# Shaping a minibinder for a DUF2442 protein from Spirosoma

The target is a DUF2442 domain-containing protein from Spirosoma: MTSLENNIVDKPATDPVDQLILERGLRIKQLFFSVEMDRMLILLTNGNVLNLRLSQYERLKNATSVQLLQYSLIGNGIAVSWDELDEDLSLKGFIKQAALTNAVRQLEVAV

The starting design is a helical minibinder of 68 residues: SLSKEEMIEALRELYKELAEKVYPEQADKIDDQVDNIADILLDIEDEDSAESFYNAVKNFLEDVKAAQ

Structure prediction before any mutation:
Amino acid sequence: MTSLENNIVDKPATDPVDQLILERGLRIKQLFFSVEMDRMLILLTNGNVLNLRLSQYERLKNATSVQLLQYSLIGNGIAVSWDELDEDLSLKGFIKQAALTNAVRQLEVAV
Amino acid sequence: SLSKEEMIEALRELYKELAEKVYPEQADKIDDQVDNIADILLDIEDEDSAESFYNAVKNFLEDVKAAQ
Repeated sequence: MTSLENNIVDKPATDPVDQLILERGLRIKQLFFSVEMDRMLILLTNGNVLNLRLSQYERLKNATSVQLLQYSLIGNGIAVSWDELDEDLSLKGFIKQAALTNAVRQLEVAV
Repeated sequence: SLSKEEMIEALRELYKELAEKVYPEQADKIDDQVDNIADILLDIEDEDSAESFYNAVKNFLEDVKAAQ
């Protein structure tokens, strides 16, 4: 059992991120981009924001601002698709990347 | 001490300025995109959380402006 179950019955999801998405309804609402800053800002329906580097994503890092803004939200924001760039990225993936970035940054900080 | 309505209008003005300079092909979508921001902001019950969301968006857009 390694994938999201579309036919989940009464059992809660075991992954906390899956619980936020599948049970609590967390979704992407809006994205903003800055090619100059190498940043993607992701606004979530609960008021949290994710700030990620475009260069972490091979098919986004060389895109123009116009290309980046031509995204589509899939499943009301469970994923994002850029047809021109041939790229699909999930909200779950964004959350995990943000958590990894924070963890690595904290391990690099001298104490 | 900005109200949510003042926050929304401040973001609309900032985004309009940026869209004209940075994203000219998005000019006809600005109001819809700001409405998405407003939908989030108006649903946040906690005042400190609403201000944190507003500041995160404002600071990003101001940084985009400064990078131009």

The site lies on the target's strands, which present Phe32, Phe33, Leu41, Leu43 and Val49, with polar Lys29 and Gln30 alongside. Helical target residues, including Met37, Val66 and Leu69, border it. All structures and outcomes here are model predictions, untested by experiment.

Each mutant is made from the template, the best design so far, and compared with it. Target residues are always marked as such; all others belong to the binder.

## The strand face and its surroundings

What happens with proline in place of Ile44 and lysine in place of Phe60? Ile44, in a loop, rests against target Gly47, while Phe60, in the third helix, lies among target Phe32, Phe33, Met37, Arg39 and Leu41. The pair is predicted to destabilize the complex greatly, and no reliable binding pose emerges. Lysine would bring charge into a mostly nonpolar patch and proline would restrict the loop, so either could be responsible.

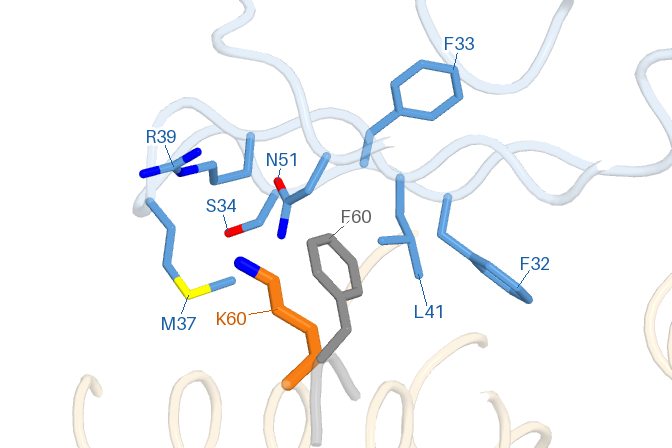
Lysine in place of Phe60, overlaid on the template's pose near target Phe32, Phe33 and Leu41, with the old side chain gray, the new one orange and target residues blue. Here and below, any dashes link polar atoms that lie close in one sampled model; some don't hold up in repeat predictions, and the text doesn't count them.

How does asparagine in place of Val34 fare? This valine, in the second helix, has no consistent contact with the target. The mutant comes out ahead in the prediction and becomes the template. Asparagine makes no consistent contact either, so the interface offers no explanation; the effect may lie within the binder itself.

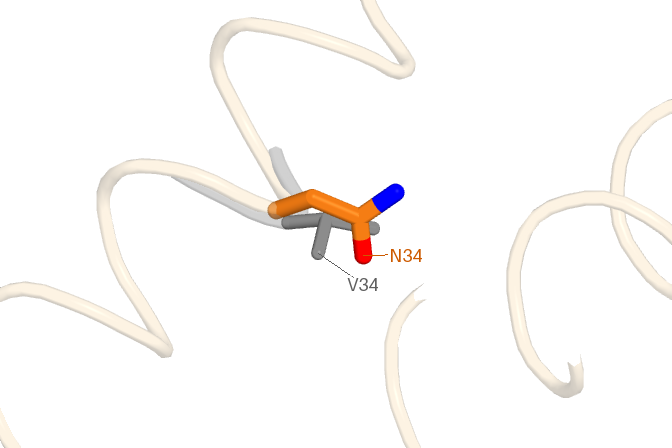
Asparagine in place of Val34, with no target residue near enough to show.

What about tyrosine in place of Gln26? The glutamine sits in the loop between the first two helices and leans on target Leu69. The calculation disfavors the change. Tyrosine keeps that contact and adds a hydrogen bond to the same leucine's backbone, but a large aromatic side chain may suit this loop less well than a smaller polar one.

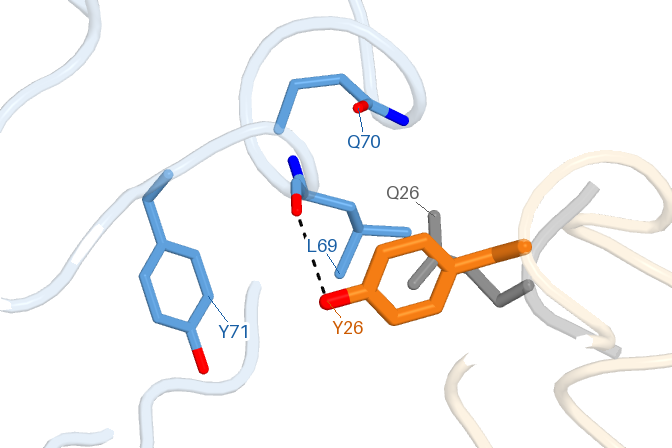
Tyrosine in place of Gln26, beside target Leu69, Gln70 and Tyr71.

What follows from glutamine in place of Ile40 together with isoleucine in place of Asp63? Ile40, in the second helix, touches target Lys29 and Leu43; Asp63, in the third, touches target Met37. This mutant falls far behind in the prediction, with no dependable pose. A polar amide may be a poor partner for target Leu43, though the two changes cannot be separated.

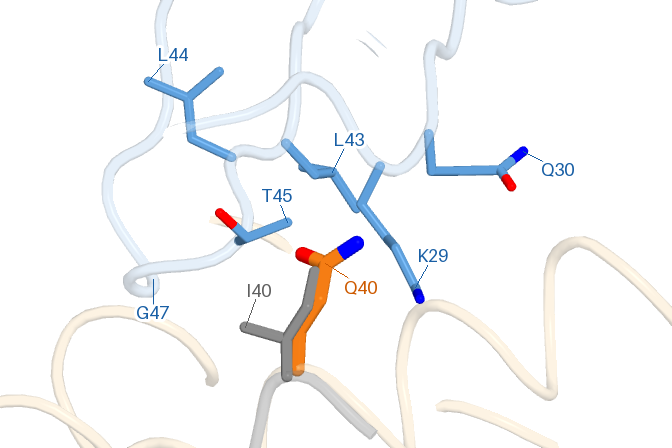
Glutamine in place of Ile40, overlaid on the template's pose near target Lys29 and Leu43.

## The second helix and its neighbors

What is the effect of leucine in place of Ile37 plus serine in place of Val64? Ile37, in the second helix, contacts target Phe32, and Val64, in the third, contacts target Met37. Together the changes are predicted to stabilize the complex, and both enter the template. Leucine stays on target Phe32, while serine hydrogen-bonds to target Ser34. Gln26 gains a hydrogen bond to target Gln70, as does the backbone of Gln33 to target Gln30, while Ala56 leaves target Val49. The binder may be seating itself a little differently, but neither change can be credited alone.

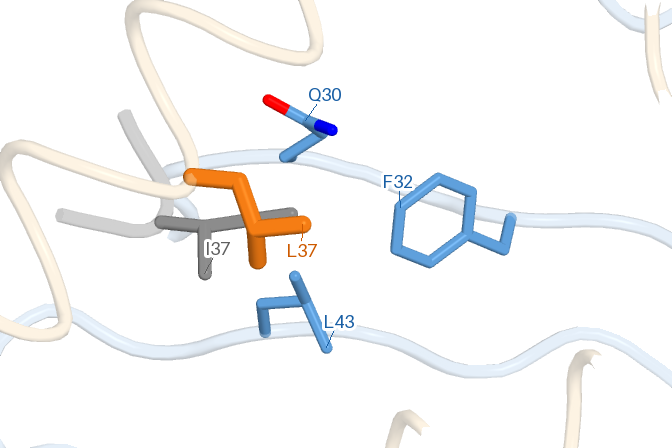
Leucine in place of Ile37, near target Gln30, Phe32 and Leu43.

What does tyrosine in place of Ile40 do? The isoleucine lies against target Lys29 and Leu43. The change is predicted to be strongly deleterious. Tyrosine touches target Lys29, Thr45 and Gly47 and hydrogen-bonds to the target backbone from Leu44 to Gly47, but no longer meets target Leu43. Asn36 loses its hydrogen bond to target Gln30, Leu37 leaves target Phe32, and Ile44 leaves target Gly47. The ring probably fits only by displacing its neighbors, a cost its new bonds do not repay.

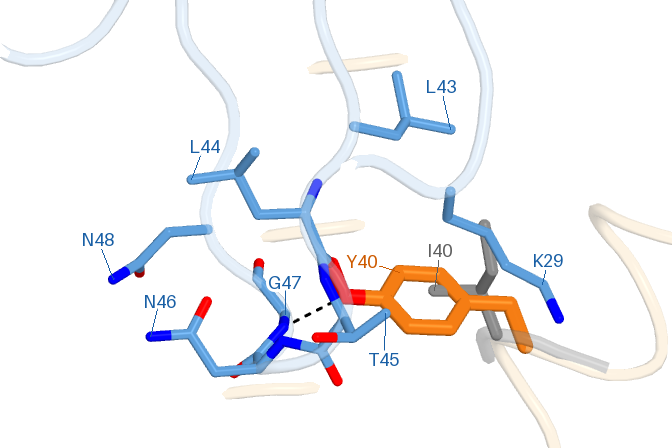
Tyrosine in place of Ile40, near target Lys29 and the stretch from Leu43 to Asn48.

How do leucine in place of Lys29 and tryptophan in place of Gln33 perform? Both sit in the second helix. Lys29 touches target Leu69, while Gln33 rests on target Gln30 and forms hydrogen bonds with it and with the backbone of target Leu31. The calculation heavily disfavors the pair. Leucine still meets target Leu69, and tryptophan reaches target Gln30, Phe32 and Leu69, but the hydrogen bonds at position 33 vanish. So does the bond from Gln26 to target Gln70, and Val57 and Leu61 come away from target Phe32. Tryptophan's bulk could be prying the surfaces apart, although the leucine may contribute.

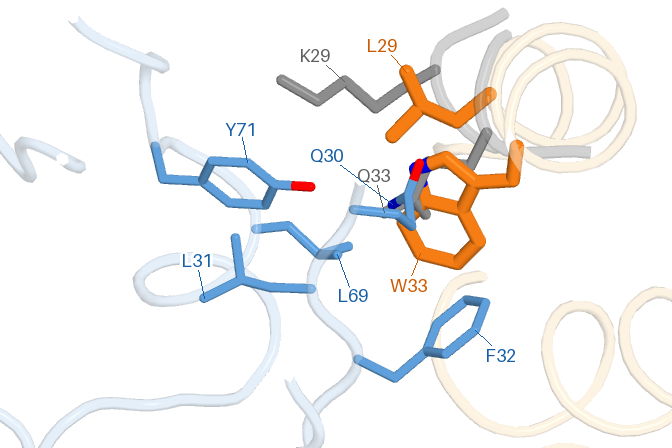
Tryptophan in place of Gln33 and leucine in place of Lys29, near target Gln30, Leu31, Phe32 and Leu69.

## The loop after the first helix

Where does valine in place of Gln26 land? In the current template, glutamine both touches target Leu69 and hydrogen-bonds to target Gln70. The mutant comes out behind in the prediction. Valine keeps only the leucine contact. As with tyrosine, a more hydrophobic side chain may be poorly suited to this loop at the edge of the site.

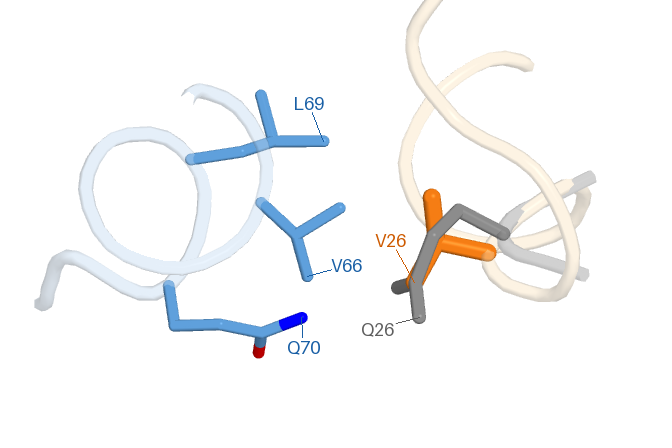
Valine in place of Gln26, beside target Val66, Leu69 and Gln70.

What happens with tyrosine in place of Pro24? This loop proline only grazes target Val66. The change is predicted to destabilize the complex considerably. Tyrosine finds no lasting target contact. Lys29 gains a hydrogen bond to the backbone of target Tyr71, but Ile40 loses target Leu43 and Gln68 loses its hydrogen bond to target Glu36. Proline restricts backbone shape, so its likely role is to set the loop and thereby position more distant residues.

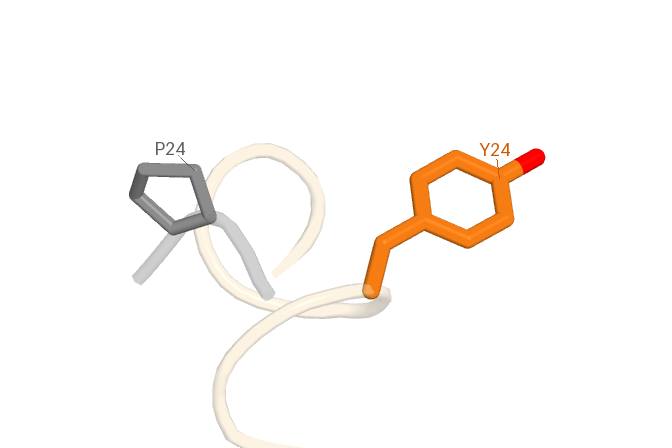
Tyrosine in place of Pro24, with the old binder overlaid on the new pose and no target residue near enough to show.

## The Phe33 patch and the Leu69 edge of the target

What comes of methionine in place of Phe60? The ring is surrounded by target Phe32, Phe33, Met37, Arg39, Met40 and Leu41. The mutant is strongly disfavored by the calculation, which cannot place it with confidence. Since methionine is also nonpolar and nothing else changes, hydrophobicity alone seems insufficient. The patch probably needs the flat, rigid shape of a phenyl ring.

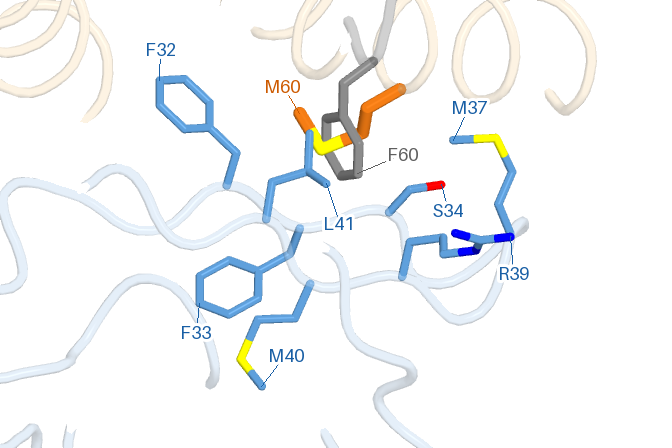
Methionine in place of Phe60, among target Phe32, Phe33, Met37 and Leu41.

What about valine in place of Ile40 combined with tyrosine in place of Phe60? The original residues cover target Lys29 and Leu43 and the patch around target Phe33, respectively. The combination is predicted to be highly deleterious, and its pose is uncertain. Valine shortens the reach toward target Leu43, while tyrosine adds a hydroxyl that may lack room or a partner. Either modest alteration, or both, could explain the result.

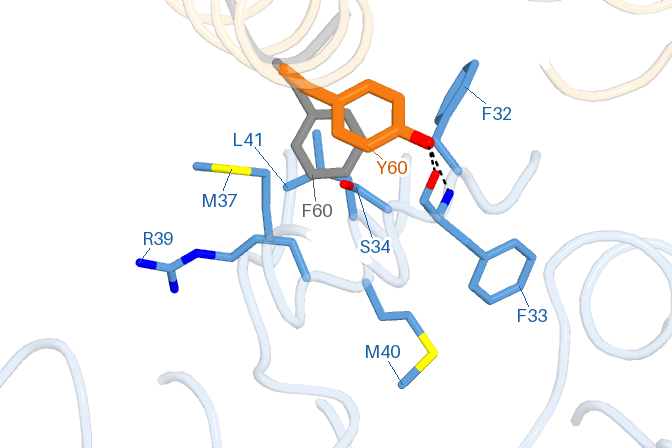
Tyrosine in place of Phe60, near target Phe32, Phe33, Arg39 and Leu41.

How does aspartate in place of Gln26 compare? The glutamine contacts target Leu69 and hydrogen-bonds to target Gln70. This change is predicted to be neutral, and the template keeps glutamine. Aspartate retains the leucine contact without the hydrogen bond, so losing that bond is unlikely to explain the valine result by itself. Modest size and polarity seem to matter more.

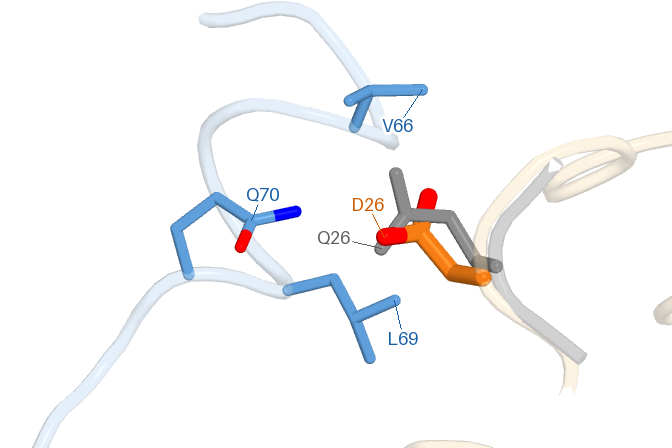
Aspartate in place of Gln26, beside target Val66, Leu69 and Gln70.

What does arginine in place of Lys29 do? The lysine lies along target Leu69. The prediction puts the mutant about level with the template, so lysine stays. Arginine preserves the contact and adds hydrogen bonds to the backbone of target Leu69 and Tyr71. At the rim of a site, such bonds may merely replace bonds to water.

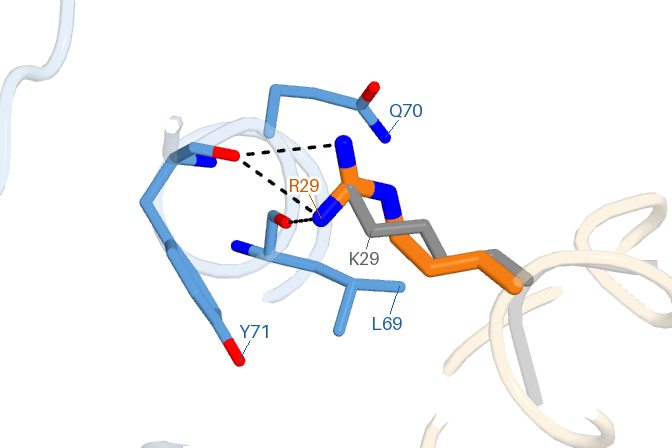
Arginine in place of Lys29, near target Leu69, Gln70 and Tyr71.

What follows from methionine in place of Gln26 with isoleucine in place of Phe60? Gln26 meets target Leu69 and Gln70, and Phe60 fills the patch around target Phe33. The mutant comes out far behind in the prediction, without a trustworthy pose. Losing the ring is a plausible cause, given the result with methionine at position 60, but the loop also loses a polar residue.

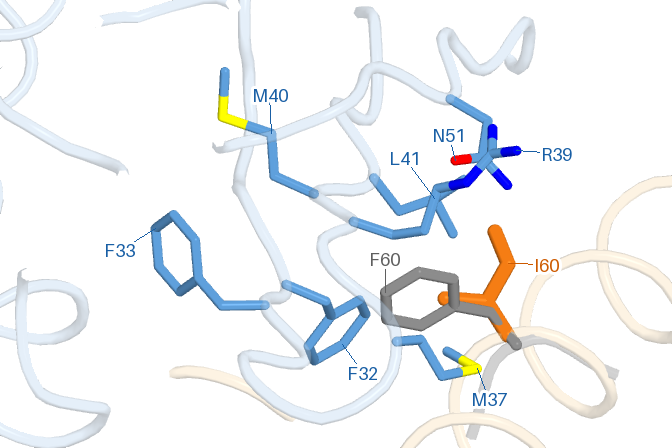
Isoleucine in place of Phe60, overlaid on the template's pose near target Phe32, Phe33, Met37 and Leu41.

## The third helix and other contacts with the strands

How does serine in place of Asp63 fare? The aspartate rests against target Met37. The calculation shows no clear preference, and the template is unchanged. Serine makes the same contact, suggesting that negative charge is not needed here.

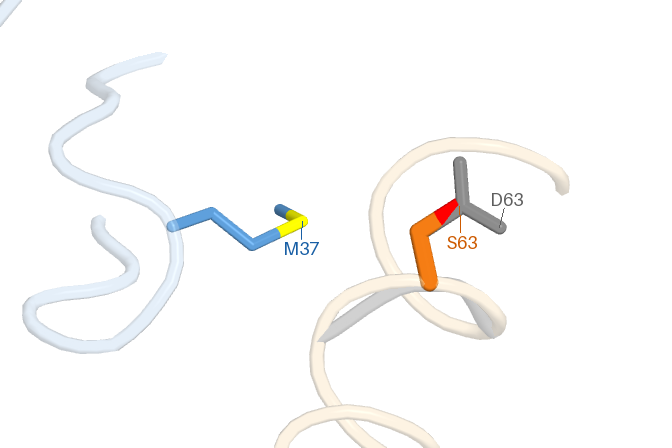
Serine in place of Asp63, next to target Met37.

What is the effect of lysine in place of Gln26 and alanine in place of Leu37? Gln26 engages target Leu69 and Gln70, while Leu37 sits on target Phe32. A large destabilization of the complex is predicted, and no pose is convincing. Alanine could leave a gap over target Phe32, and lysine brings length and positive charge to the loop; their effects cannot be told apart.

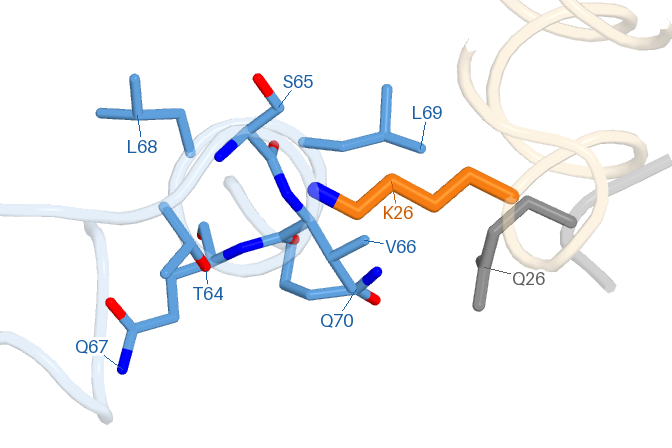
Lysine in place of Gln26, overlaid on the template's pose near target Val66, Leu69 and Gln70.

What happens with alanine in place of Ser64? The serine hydrogen-bonds to target Ser34. The change is predicted to be neutral, and serine is kept. Alanine only brushes target Ser34 and Met37, so the hydrogen bond appears dispensable. If this position contributed to the earlier gain, being smaller than valine may be what counts.

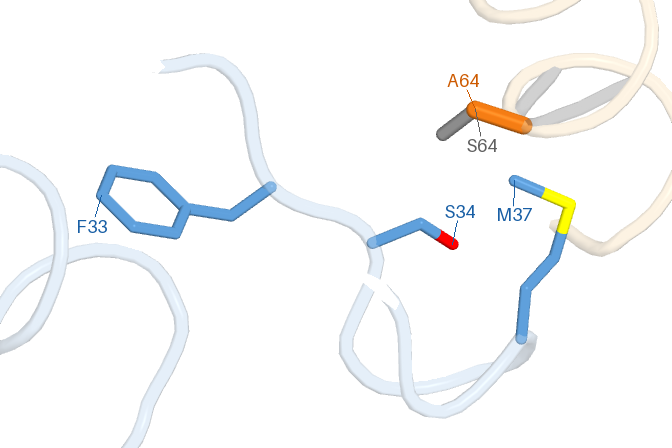
Alanine in place of Ser64, near target Phe33, Ser34 and Met37.

What about leucine in place of Phe53? This third-helix ring covers target Leu43, Gly47 and Val49. The mutant comes out roughly even in the prediction, so phenylalanine remains. Leucine keeps target Leu43 and Gly47, and Ala56 takes up target Val49. Meanwhile Leu37, Ile40 and Ile44 lose touch with target Phe32, Leu43 and Gly47, respectively. This region seems able to accommodate more than one nonpolar arrangement.

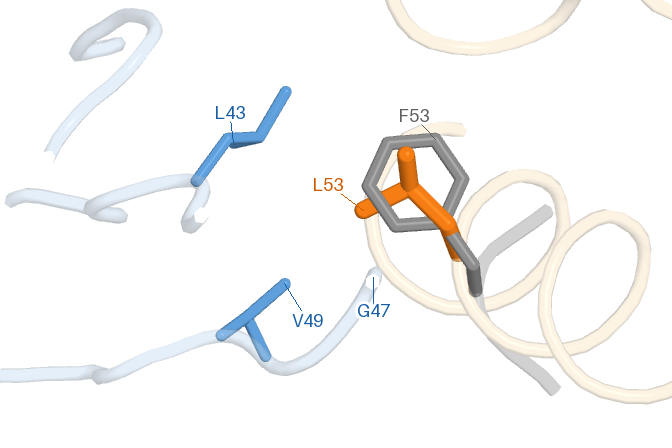
Leucine in place of Phe53, near target Leu43, Gly47 and Val49.

## What this target wants from a binder

The best design overall carries asparagine in place of Val34, leucine in place of Ile37 and serine in place of Val64. It comes out far ahead of the starting design in the prediction, with a confidently modelled interface.

Its sequence is: SLSKEEMIEALRELYKELAEKVYPEQADKIDDQNDNLADILLDIEDEDSAESFYNAVKNFLEDSKAAQ

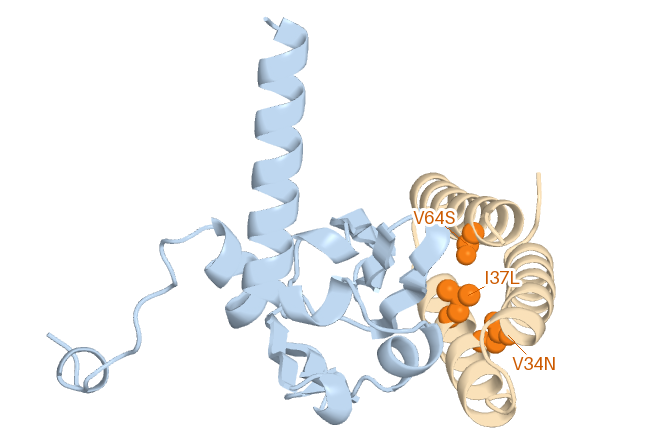
The final complex, with the target pale blue, the binder pale orange and side chains that differ from the start as orange spheres.

The predictions favor a closely fitted nonpolar center. Phe60 occupies the patch around target Phe33, and every mutant lacking it does far worse, though only methionine is tried alone. Tyr15, Leu37, Val57 and Leu61 surround target Phe32. Beside target Leu43, position 40 does best with isoleucine, while position 53 accepts phenylalanine or leucine.

Around that center, the calculations favor polar or small side chains: glutamine or aspartate at 26, lysine or arginine at 29, aspartate or serine at 63, and serine or alanine at 64. The best design keeps Gln33 and Asn36 hydrogen-bonded to target Gln30 and the neighboring backbone. Pro24 and Asn34 are also preferred, despite little or no target contact.

The predictions argue against replacing Phe60 or Pro24, against tyrosine at 40, against tyrosine or valine at 26, and against pairing leucine at 29 with tryptophan at 33. Extra hydrogen bonds alone bring no dependable predicted gain, and they do not make up for disturbed packing on the target's strands.